# Mutating a minibinder against an Apea-like HEPN domain

The target is an Apea-like HEPN domain-containing protein from the Brucella/Ochrobactrum group, possibly just one domain of it. The site is a largely helical surface of mixed hydrophobic and charged residues, bordered by strands and a loop.

Target sequence: MSNTDARTSIEFQADKTVDASNVSSTLDIEFFRMFARFEYALKKAKYIRARAGMVAAHWDKFANDLGAAFFKRVKDEALADTILHSPPNKQAVDGSGELVWQDCKPPENSVALFVAIRRIRNNLFHGGKHENPFNERDRELLSEGIAVMKLALETHDMVKWHFDGNA

Starting binder, 75 residues: DDDDDDDDEDFEEEFIASEFTALLLQFFDAVDNKDAEGLQQAFDDMKELASEYSGLGDYFYDFISSLYDQFQESQ

All structures and outcomes here are computed predictions, untested by experiment. Each mutant is made from, and compared with, the best design so far, called the incumbent. Mutations are always in the binder.

## D8E/L24R/Q70F

Q: Binder Asp8 forms a salt bridge with target Arg51, Leu24 rests on target Phe32, and Gln70 has no lasting contact. Should D8E/L24R/Q70F be considered a predicted gain-of-binding variant?

A: No, it is predicted to lose a great deal of binding. The binder shifts, Glu8 touches Arg51 without the salt bridge, and Phe70 meets target Val18. Arg24 lies against target Phe32 and Phe125. A charge in that hydrophobic patch is a plausible cause, though it is not tested alone.

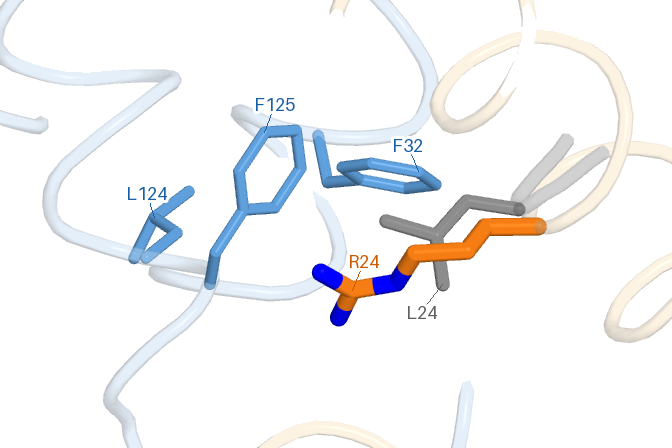
L24R near target Phe32, Leu124 and Phe125, with the old binder overlaid on the new pose, the old side chain gray, the new one orange and target residues blue. The close-ups each come from a single predicted structure, whose polar contacts are dashed; the discussion ignores those that don't recur across predictions.

## S18N

Q: Binder Ser18 hydrogen-bonds to target Glu39 and Lys43. What's the likely effect of S18N?

A: Likely a gain in predicted binding. Asn18 sits against target Glu39 and Ala56 and hydrogen-bonds to the backbone of Ala57. The longer amide probably bridges to the strand where serine falls short. As the binder resettles, its Tyr59 reaches target Phe134 and its Phe63 reaches target Asp28. This mutant becomes the incumbent.

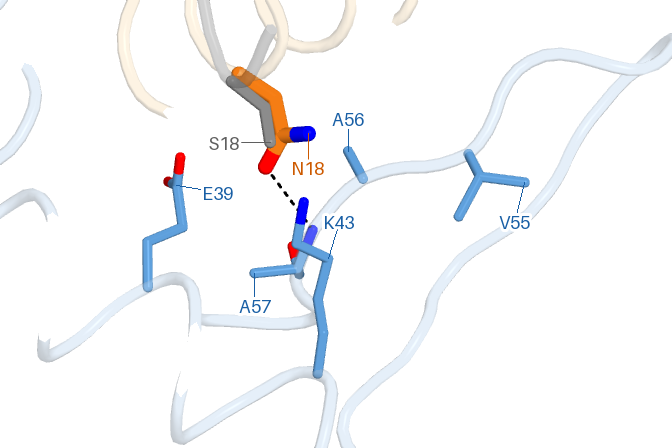
S18N with target Glu39, Lys43, Val55, Ala56 and Ala57.

## F15E

Q: Binder Phe15, in the first helix, covers target Met54 and Val55. Would F15E be expected to hurt how this binder sticks to the target?

A: Yes, it's predicted to hurt. Glu15 keeps Met54 but loses Val55, and binder Tyr59 leaves target Phe134 as the pose changes. A carboxylate is probably a poor cover for this nonpolar stretch of strand.

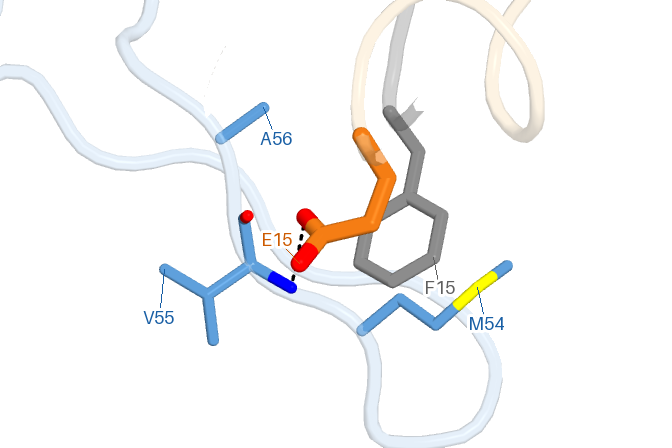
F15E with target Met54, Val55 and Ala56.

## D5L

Q: Consider D5L, in the binder's acidic N-terminal stretch, where Asp5 has no regular partner on the target. Does it raise, lower, or preserve predicted binding?

A: It is predicted to preserve it. The binder moves, but Leu5 finds no partner either, which likely explains the indifference. The incumbent stays.

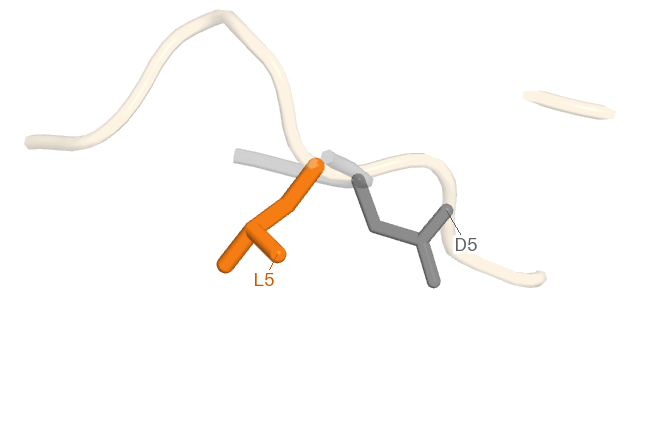
D5L, with no target residue near enough to draw.

## A17M/F20L/F63M

Q: Binder Ala17 and Phe20 touch target Phe125, while Phe63, in the third helix, touches target Asp28, Ile29 and Phe32. Is A17M/F20L/F63M predicted to bind more weakly than the incumbent, or more strongly?

A: More strongly, the prediction says. Met17 extends across target Arg121, Asn122 and Phe125. Leu20 keeps Phe125, and Met63 keeps Ile29 and Phe32. The binder repositions, and its Asp58 and Tyr59 form backbone hydrogen bonds with target Gly127.

Methionine may fill space that alanine leaves empty, while the slimmer residues at 20 and 63 may let the target's loop come closer. The credit cannot be divided, and all three mutations join S18N in the new incumbent.

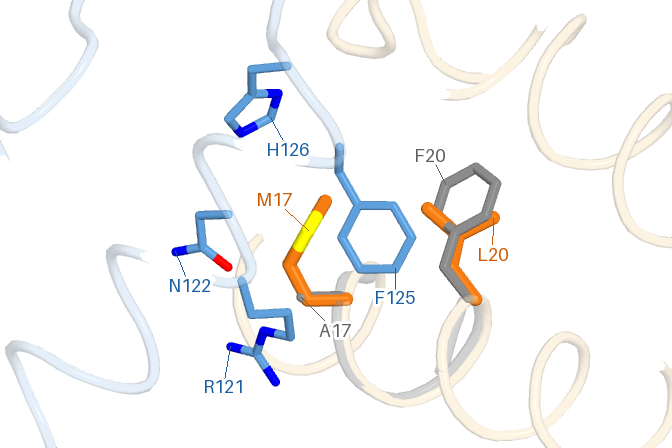
A17M and F20L with target Arg121, Asn122, Phe125 and His126.

## D8G/E14I/L25Y

Q: Binder Asp8 pairs with target Arg51. Glu14 pairs with target Arg118 and Arg121 but sits near the like-charged Glu39, and Leu25 lies on target Ala36, Arg37 and Tyr40. Should D8G/E14I/L25Y be considered a predicted gain-of-binding variant?

A: No, predicted binding is neutral, so the incumbent stays. Gly8 loses contact, Ile14 only grazes target Arg49 and Ala56, and Tyr25 keeps leucine's partners. Binder Thr21 gains a hydrogen bond to target Arg121. The salt bridges may be dispensable, or relief from repulsion by Glu39 may offset their loss.

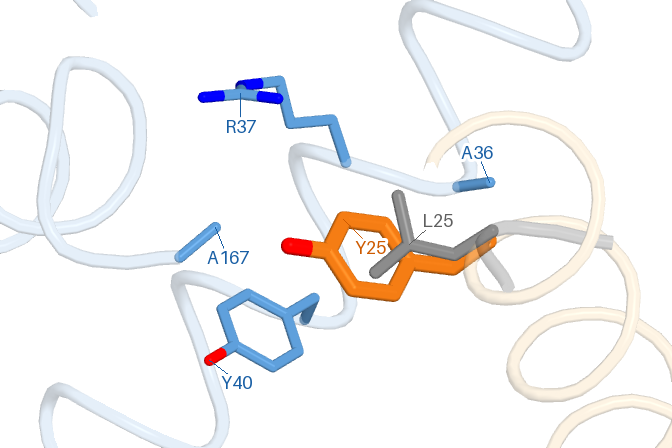
L25Y with target Ala36, Arg37, Tyr40 and Ala167.

## F60Y

Q: Binder Phe60, in the third helix, contacts target Phe32 and Phe125. What's the likely effect of F60Y?

A: Likely a loss in modelled binding. Tyr60 retains only Phe125, and the backbone bonds to target Gly127 disappear. The sole addition is a hydroxyl, which suggests this spot is too tight or too nonpolar for it.

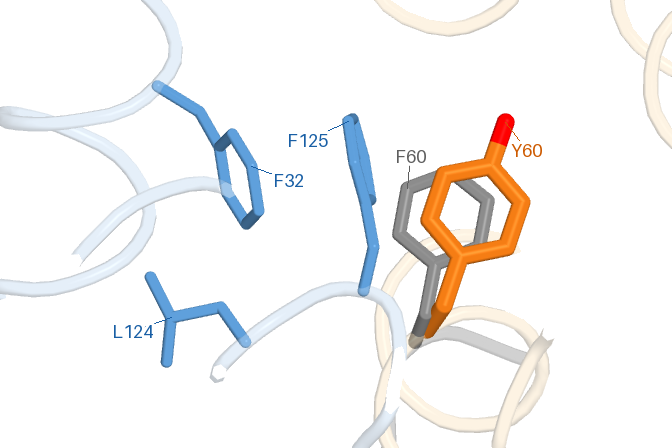
F60Y with target Phe32, Leu124 and Phe125.

## D5L on the current incumbent

Q: Binder Asp5 still makes no sustained contact with the target. Would D5L hurt predicted binding in this background?

A: No, likely no real effect. Leu5 again stays unengaged, so this position seems to lie outside the interface. The mutation is not kept.

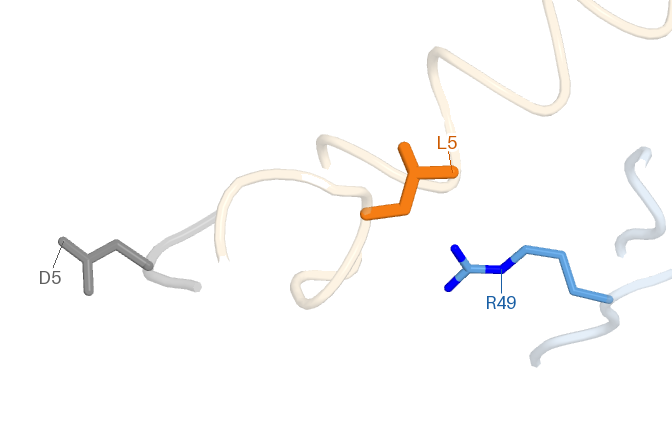
D5L near target Arg49, with the old binder overlaid on the new pose.

## E9Y/L25Y/S66Y

Q: Consider E9Y/L25Y/S66Y. Binder Glu9 and Ser66 have no consistent partners, and Leu25 lies on target Ala36, Arg37 and Tyr40. Does it raise, lower, or preserve computed binding?

A: It is predicted to lower it. Tyr9 leans on and hydrogen-bonds to target Arg49, Tyr25 keeps the same neighbours, and Tyr66 brushes target Val18. But the binder shifts, losing its salt bridge to target Arg51 and backbone bonds to Gly127. Since L25Y also appears in a neutral mutant, the other tyrosines are the likelier, though unproven, cause.

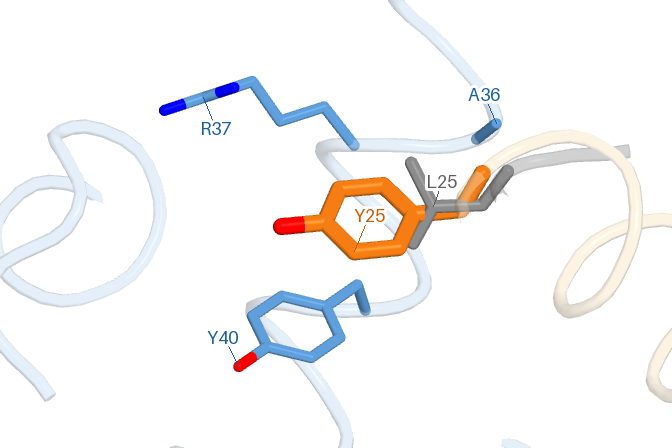
L25Y with target Ala36, Arg37 and Tyr40.

## D7R/N18M/G57Q

Q: Binder Asp7 skims target Arg51, and Asn18 hydrogen-bonds to target Glu39, Lys43 and Ala57. Gly57, in a binder loop, bonds backbone to backbone with target Phe125. Is D7R/N18M/G57Q expected to bind more weakly than the incumbent, or more strongly?

A: Much more weakly, as modelled. Arg7 still only skims Arg51. Met18 touches target Glu39, Lys43 and Ala56 without the hydrogen bonds. Gln57 loses contact, and neighbouring binder Gly55 and Asp58 lose their backbone bonds. Either the lost amide at 18 or a loop deprived of glycine's flexibility could be responsible.

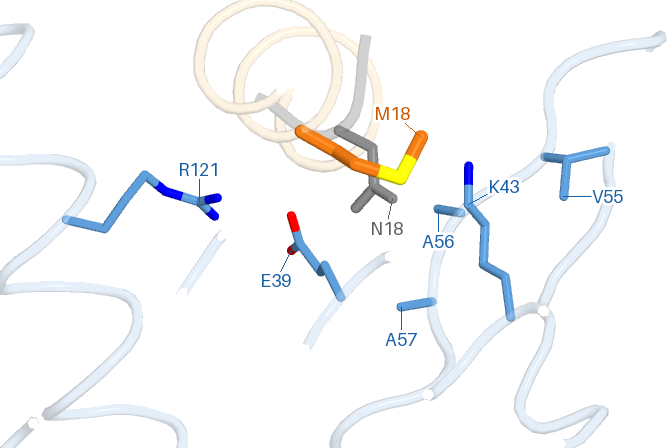
N18M with target Glu39, Lys43, Val55, Ala56, Ala57 and Arg121.

## E14Q/F28Y/M63K

Q: Binder Glu14 pairs with target Arg118 and Arg121. Phe28 lies on target Ile29, Phe32 and Arg33, and Met63 shares Ile29 and Phe32. Should E14Q/F28Y/M63K be considered a predicted gain-of-binding variant?

A: No, the prediction is a large loss. Gln14 hydrogen-bonds to target Arg49 instead, and Tyr28 keeps phenylalanine's partners. Lys63 abandons the hydrophobic patch and just grazes target Leu124. An earlier mutant gives up Glu14 at no net cost, so suspicion falls more on the charge at 63 or the hydroxyl at 28.

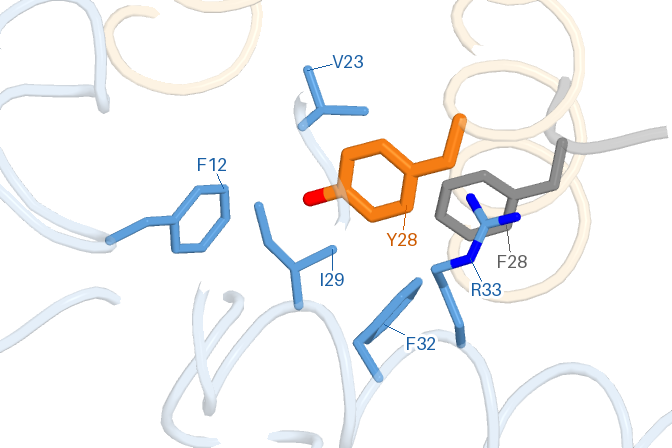
F28Y with target Phe12, Val23, Ile29, Phe32 and Arg33.

## D7S/L24G/F28L

Q: Binder Asp7 skims target Arg51, Leu24 rests on target Phe32, and Phe28 spans target Ile29, Phe32 and Arg33. What's the likely effect of D7S/L24G/F28L?

A: Likely a loss in predicted binding. Ser7 makes a backbone hydrogen bond to Arg51, but Gly24 hardly reaches Phe32 and Leu28 loses Ile29. Shrinking side chains on adjacent helical turns probably leaves the hydrophobic patch underfilled.

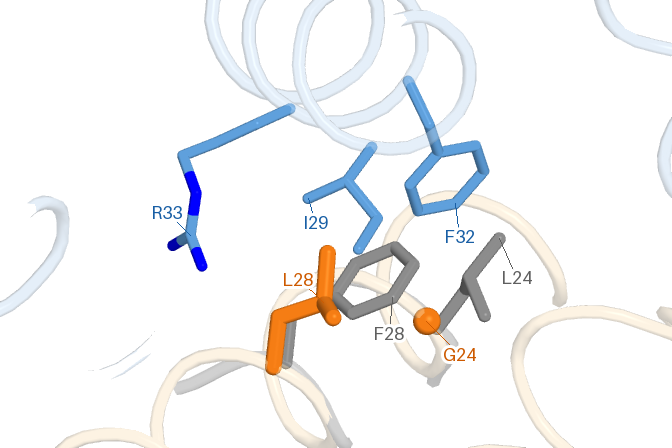
F28L and L24G near target Ile29, Phe32 and Arg33, with the old binder overlaid on the new pose.

## L24F

Q: Binder Leu24 sits against target Phe32. Would L24F be expected to hurt how this binder sticks to the target?

A: Yes, it's predicted to hurt badly. Phe24 contacts target Phe125 instead, binder Phe60 also loses Phe32, and the backbone bonds to target Gly127 break. Hydrophobicity alone seems insufficient here: the ring probably crowds a space that fits leucine.

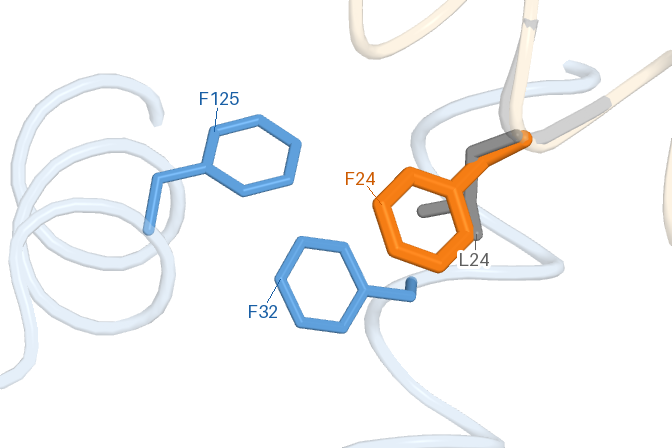
L24F with target Phe32 and Phe125.

## F28H/D29L/D32L

Q: Consider F28H/D29L/D32L. Binder Phe28 covers target Ile29, Phe32 and Arg33, binder Asp29 lightly touches target Arg37, and binder Asp32 forms a salt bridge with Arg33. Does it raise, lower, or preserve modelled binding?

A: It is predicted to lower it sharply. His28 merely brushes Arg33, neither leucine engages the target, and binder Leu25 slips off target Arg37 and Tyr40. This end of the helix likely suffers from losing hydrophobic cover and charge complementarity together.

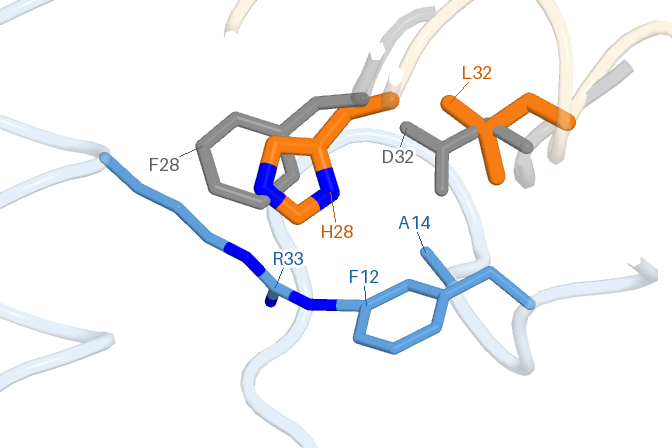
F28H and D32L near target Phe12, Ala14 and Arg33, with the old binder overlaid on the new pose.

## F15K/L20F/D58E

Q: Binder Phe15 covers target Met54 and Val55, Leu20 touches target Phe125, and Asp58 bonds through its backbone to target Gly127. Is F15K/L20F/D58E predicted to bind more weakly than the incumbent, or more strongly?

A: Far more weakly, by the prediction. Lys15 keeps only Met54, Phe20 still touches Phe125, and Glu58 loses contact. Binder Phe11 also lets go of target Ala50 and Ala56. The result echoes F15E, suggesting that position 15 suits neither charge, although the other mutations may contribute.

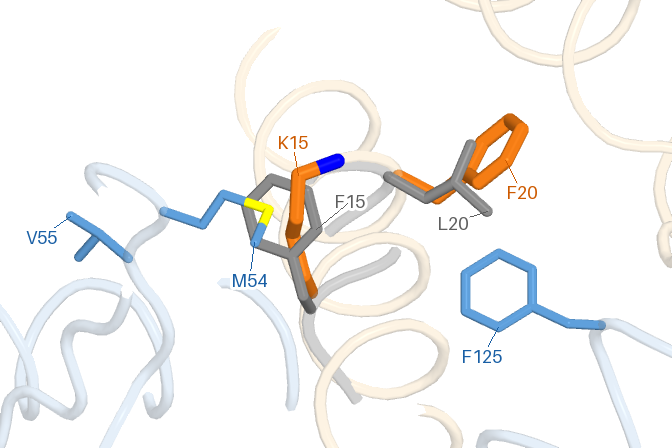
F15K and L20F with target Met54, Val55 and Phe125.

## M17Q/G55T/L67F

Q: Binder Met17 spans target Arg121, Asn122 and Phe125, Gly55 makes a backbone hydrogen bond to target His126, and Leu67 touches target Ile29. Should M17Q/G55T/L67F be considered a predicted gain-of-binding variant?

A: No, it is predicted to lose binding heavily. Gln17 keeps Asn122 and hydrogen-bonds to His126, but leaves Arg121 and Phe125. Phe67 stays on Ile29. Thr55 only grazes the target, and the backbone bonds to target Gly127 go. Lost nonpolar contact at 17 and a branched residue in the binder's loop are both plausible causes.

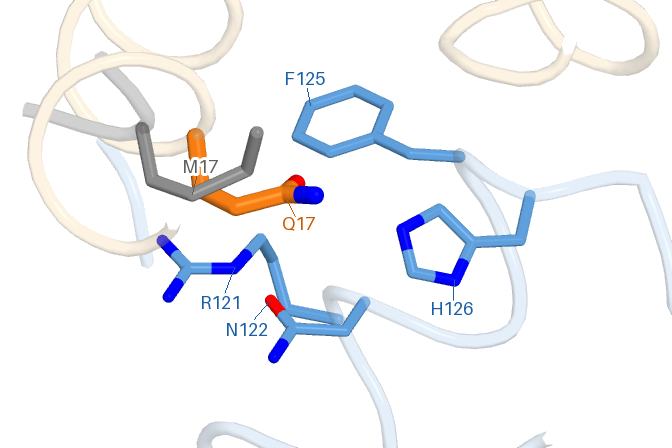
M17Q with target Arg121, Asn122, Phe125 and His126.

## L24P

Q: Binder Leu24 meets target Phe32 from within the first helix. What's the likely effect of L24P?

A: Likely a severe loss in computed binding. Pro24 still touches Phe32, but the binder shifts and loses its backbone bonds to target His126 and Gly127. Proline lacks both leucine's reach and the amide hydrogen a helix needs, so it probably distorts the binding face.

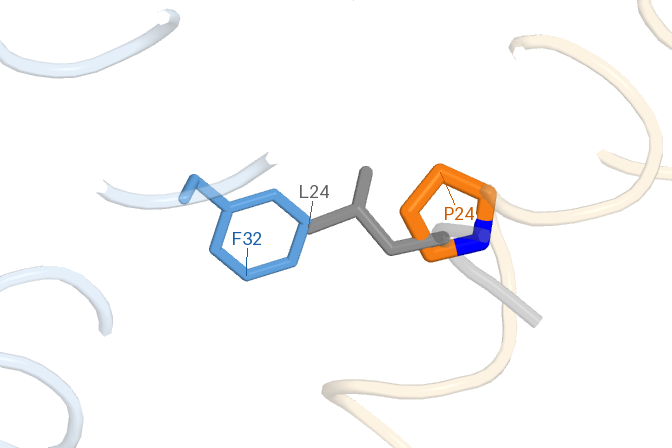
L24P with target Phe32.

## Q70T

Q: Binder Gln70, late in the third helix, has no persistent target contact. Would Q70T hurt predicted binding?

A: No, likely no real effect. Thr70 also stays clear of the target, so there seems little to gain or lose. The incumbent stays.

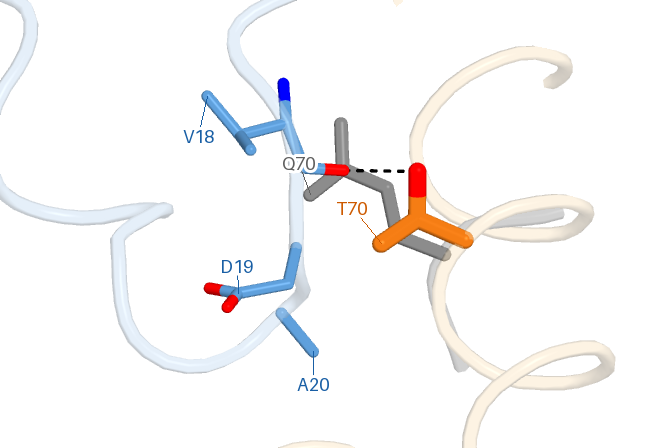
Q70T with target Val18, Asp19 and Ala20.

## The best design

The best design carries A17M/S18N/F20L/F63M. It is predicted to bind far better than the start, with a confidently modelled interface.

Final sequence: DDDDDDDDEDFEEEFIMNELTALLLQFFDAVDNKDAEGLQQAFDDMKELASEYSGLGDYFYDMISSLYDQFQESQ

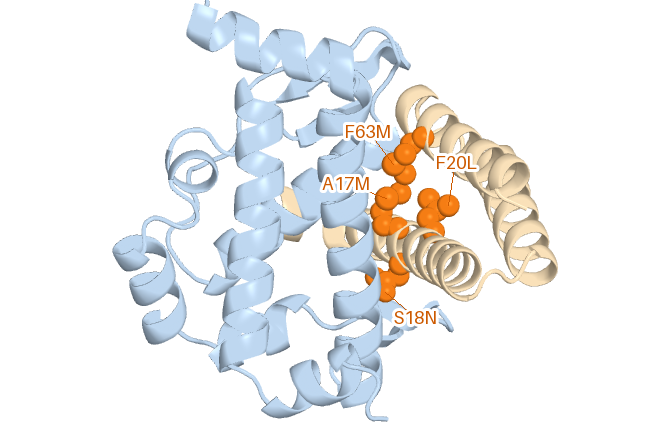
The final complex, with the target pale blue, the binder pale orange and the side chains that differ from the start as orange spheres.

## What this target wants

The predictions favor closely fitted hydrophobic cover over target Ile29, Phe32 and Phe125, supplied by binder Met17, Leu20, Leu24, Phe28, Phe60, Met63 and Leu67. The clearest preferences are leucine at 24 and phenylalanine over tyrosine at 60. Binder Phe11 and Phe15 cover the strand region around target Met54, while Thr21 and Leu25 lie on the helix around target Ala36.

The favored polar features are an amide at binder position 18, reaching target Glu39, Lys43 and Ala57, and backbone bonds from the binder's glycine-containing loop and third helix to target residues 125 to 127. Acidic binder residues at 8, 14 and 32 meet target arginines, though the first two can be replaced together with L25Y at no predicted cost. Positions 5 and 70 tolerate the single mutations tried.

The predictions argue against charge at binder position 15, a ring or proline at 24, and a hydroxyl at 60. Evidence from combined mutations also discourages charge at 24 or 63, a shrunken side chain at 24, a smaller or more polar one at 28, and replacing the binder's Gly55 or Gly57.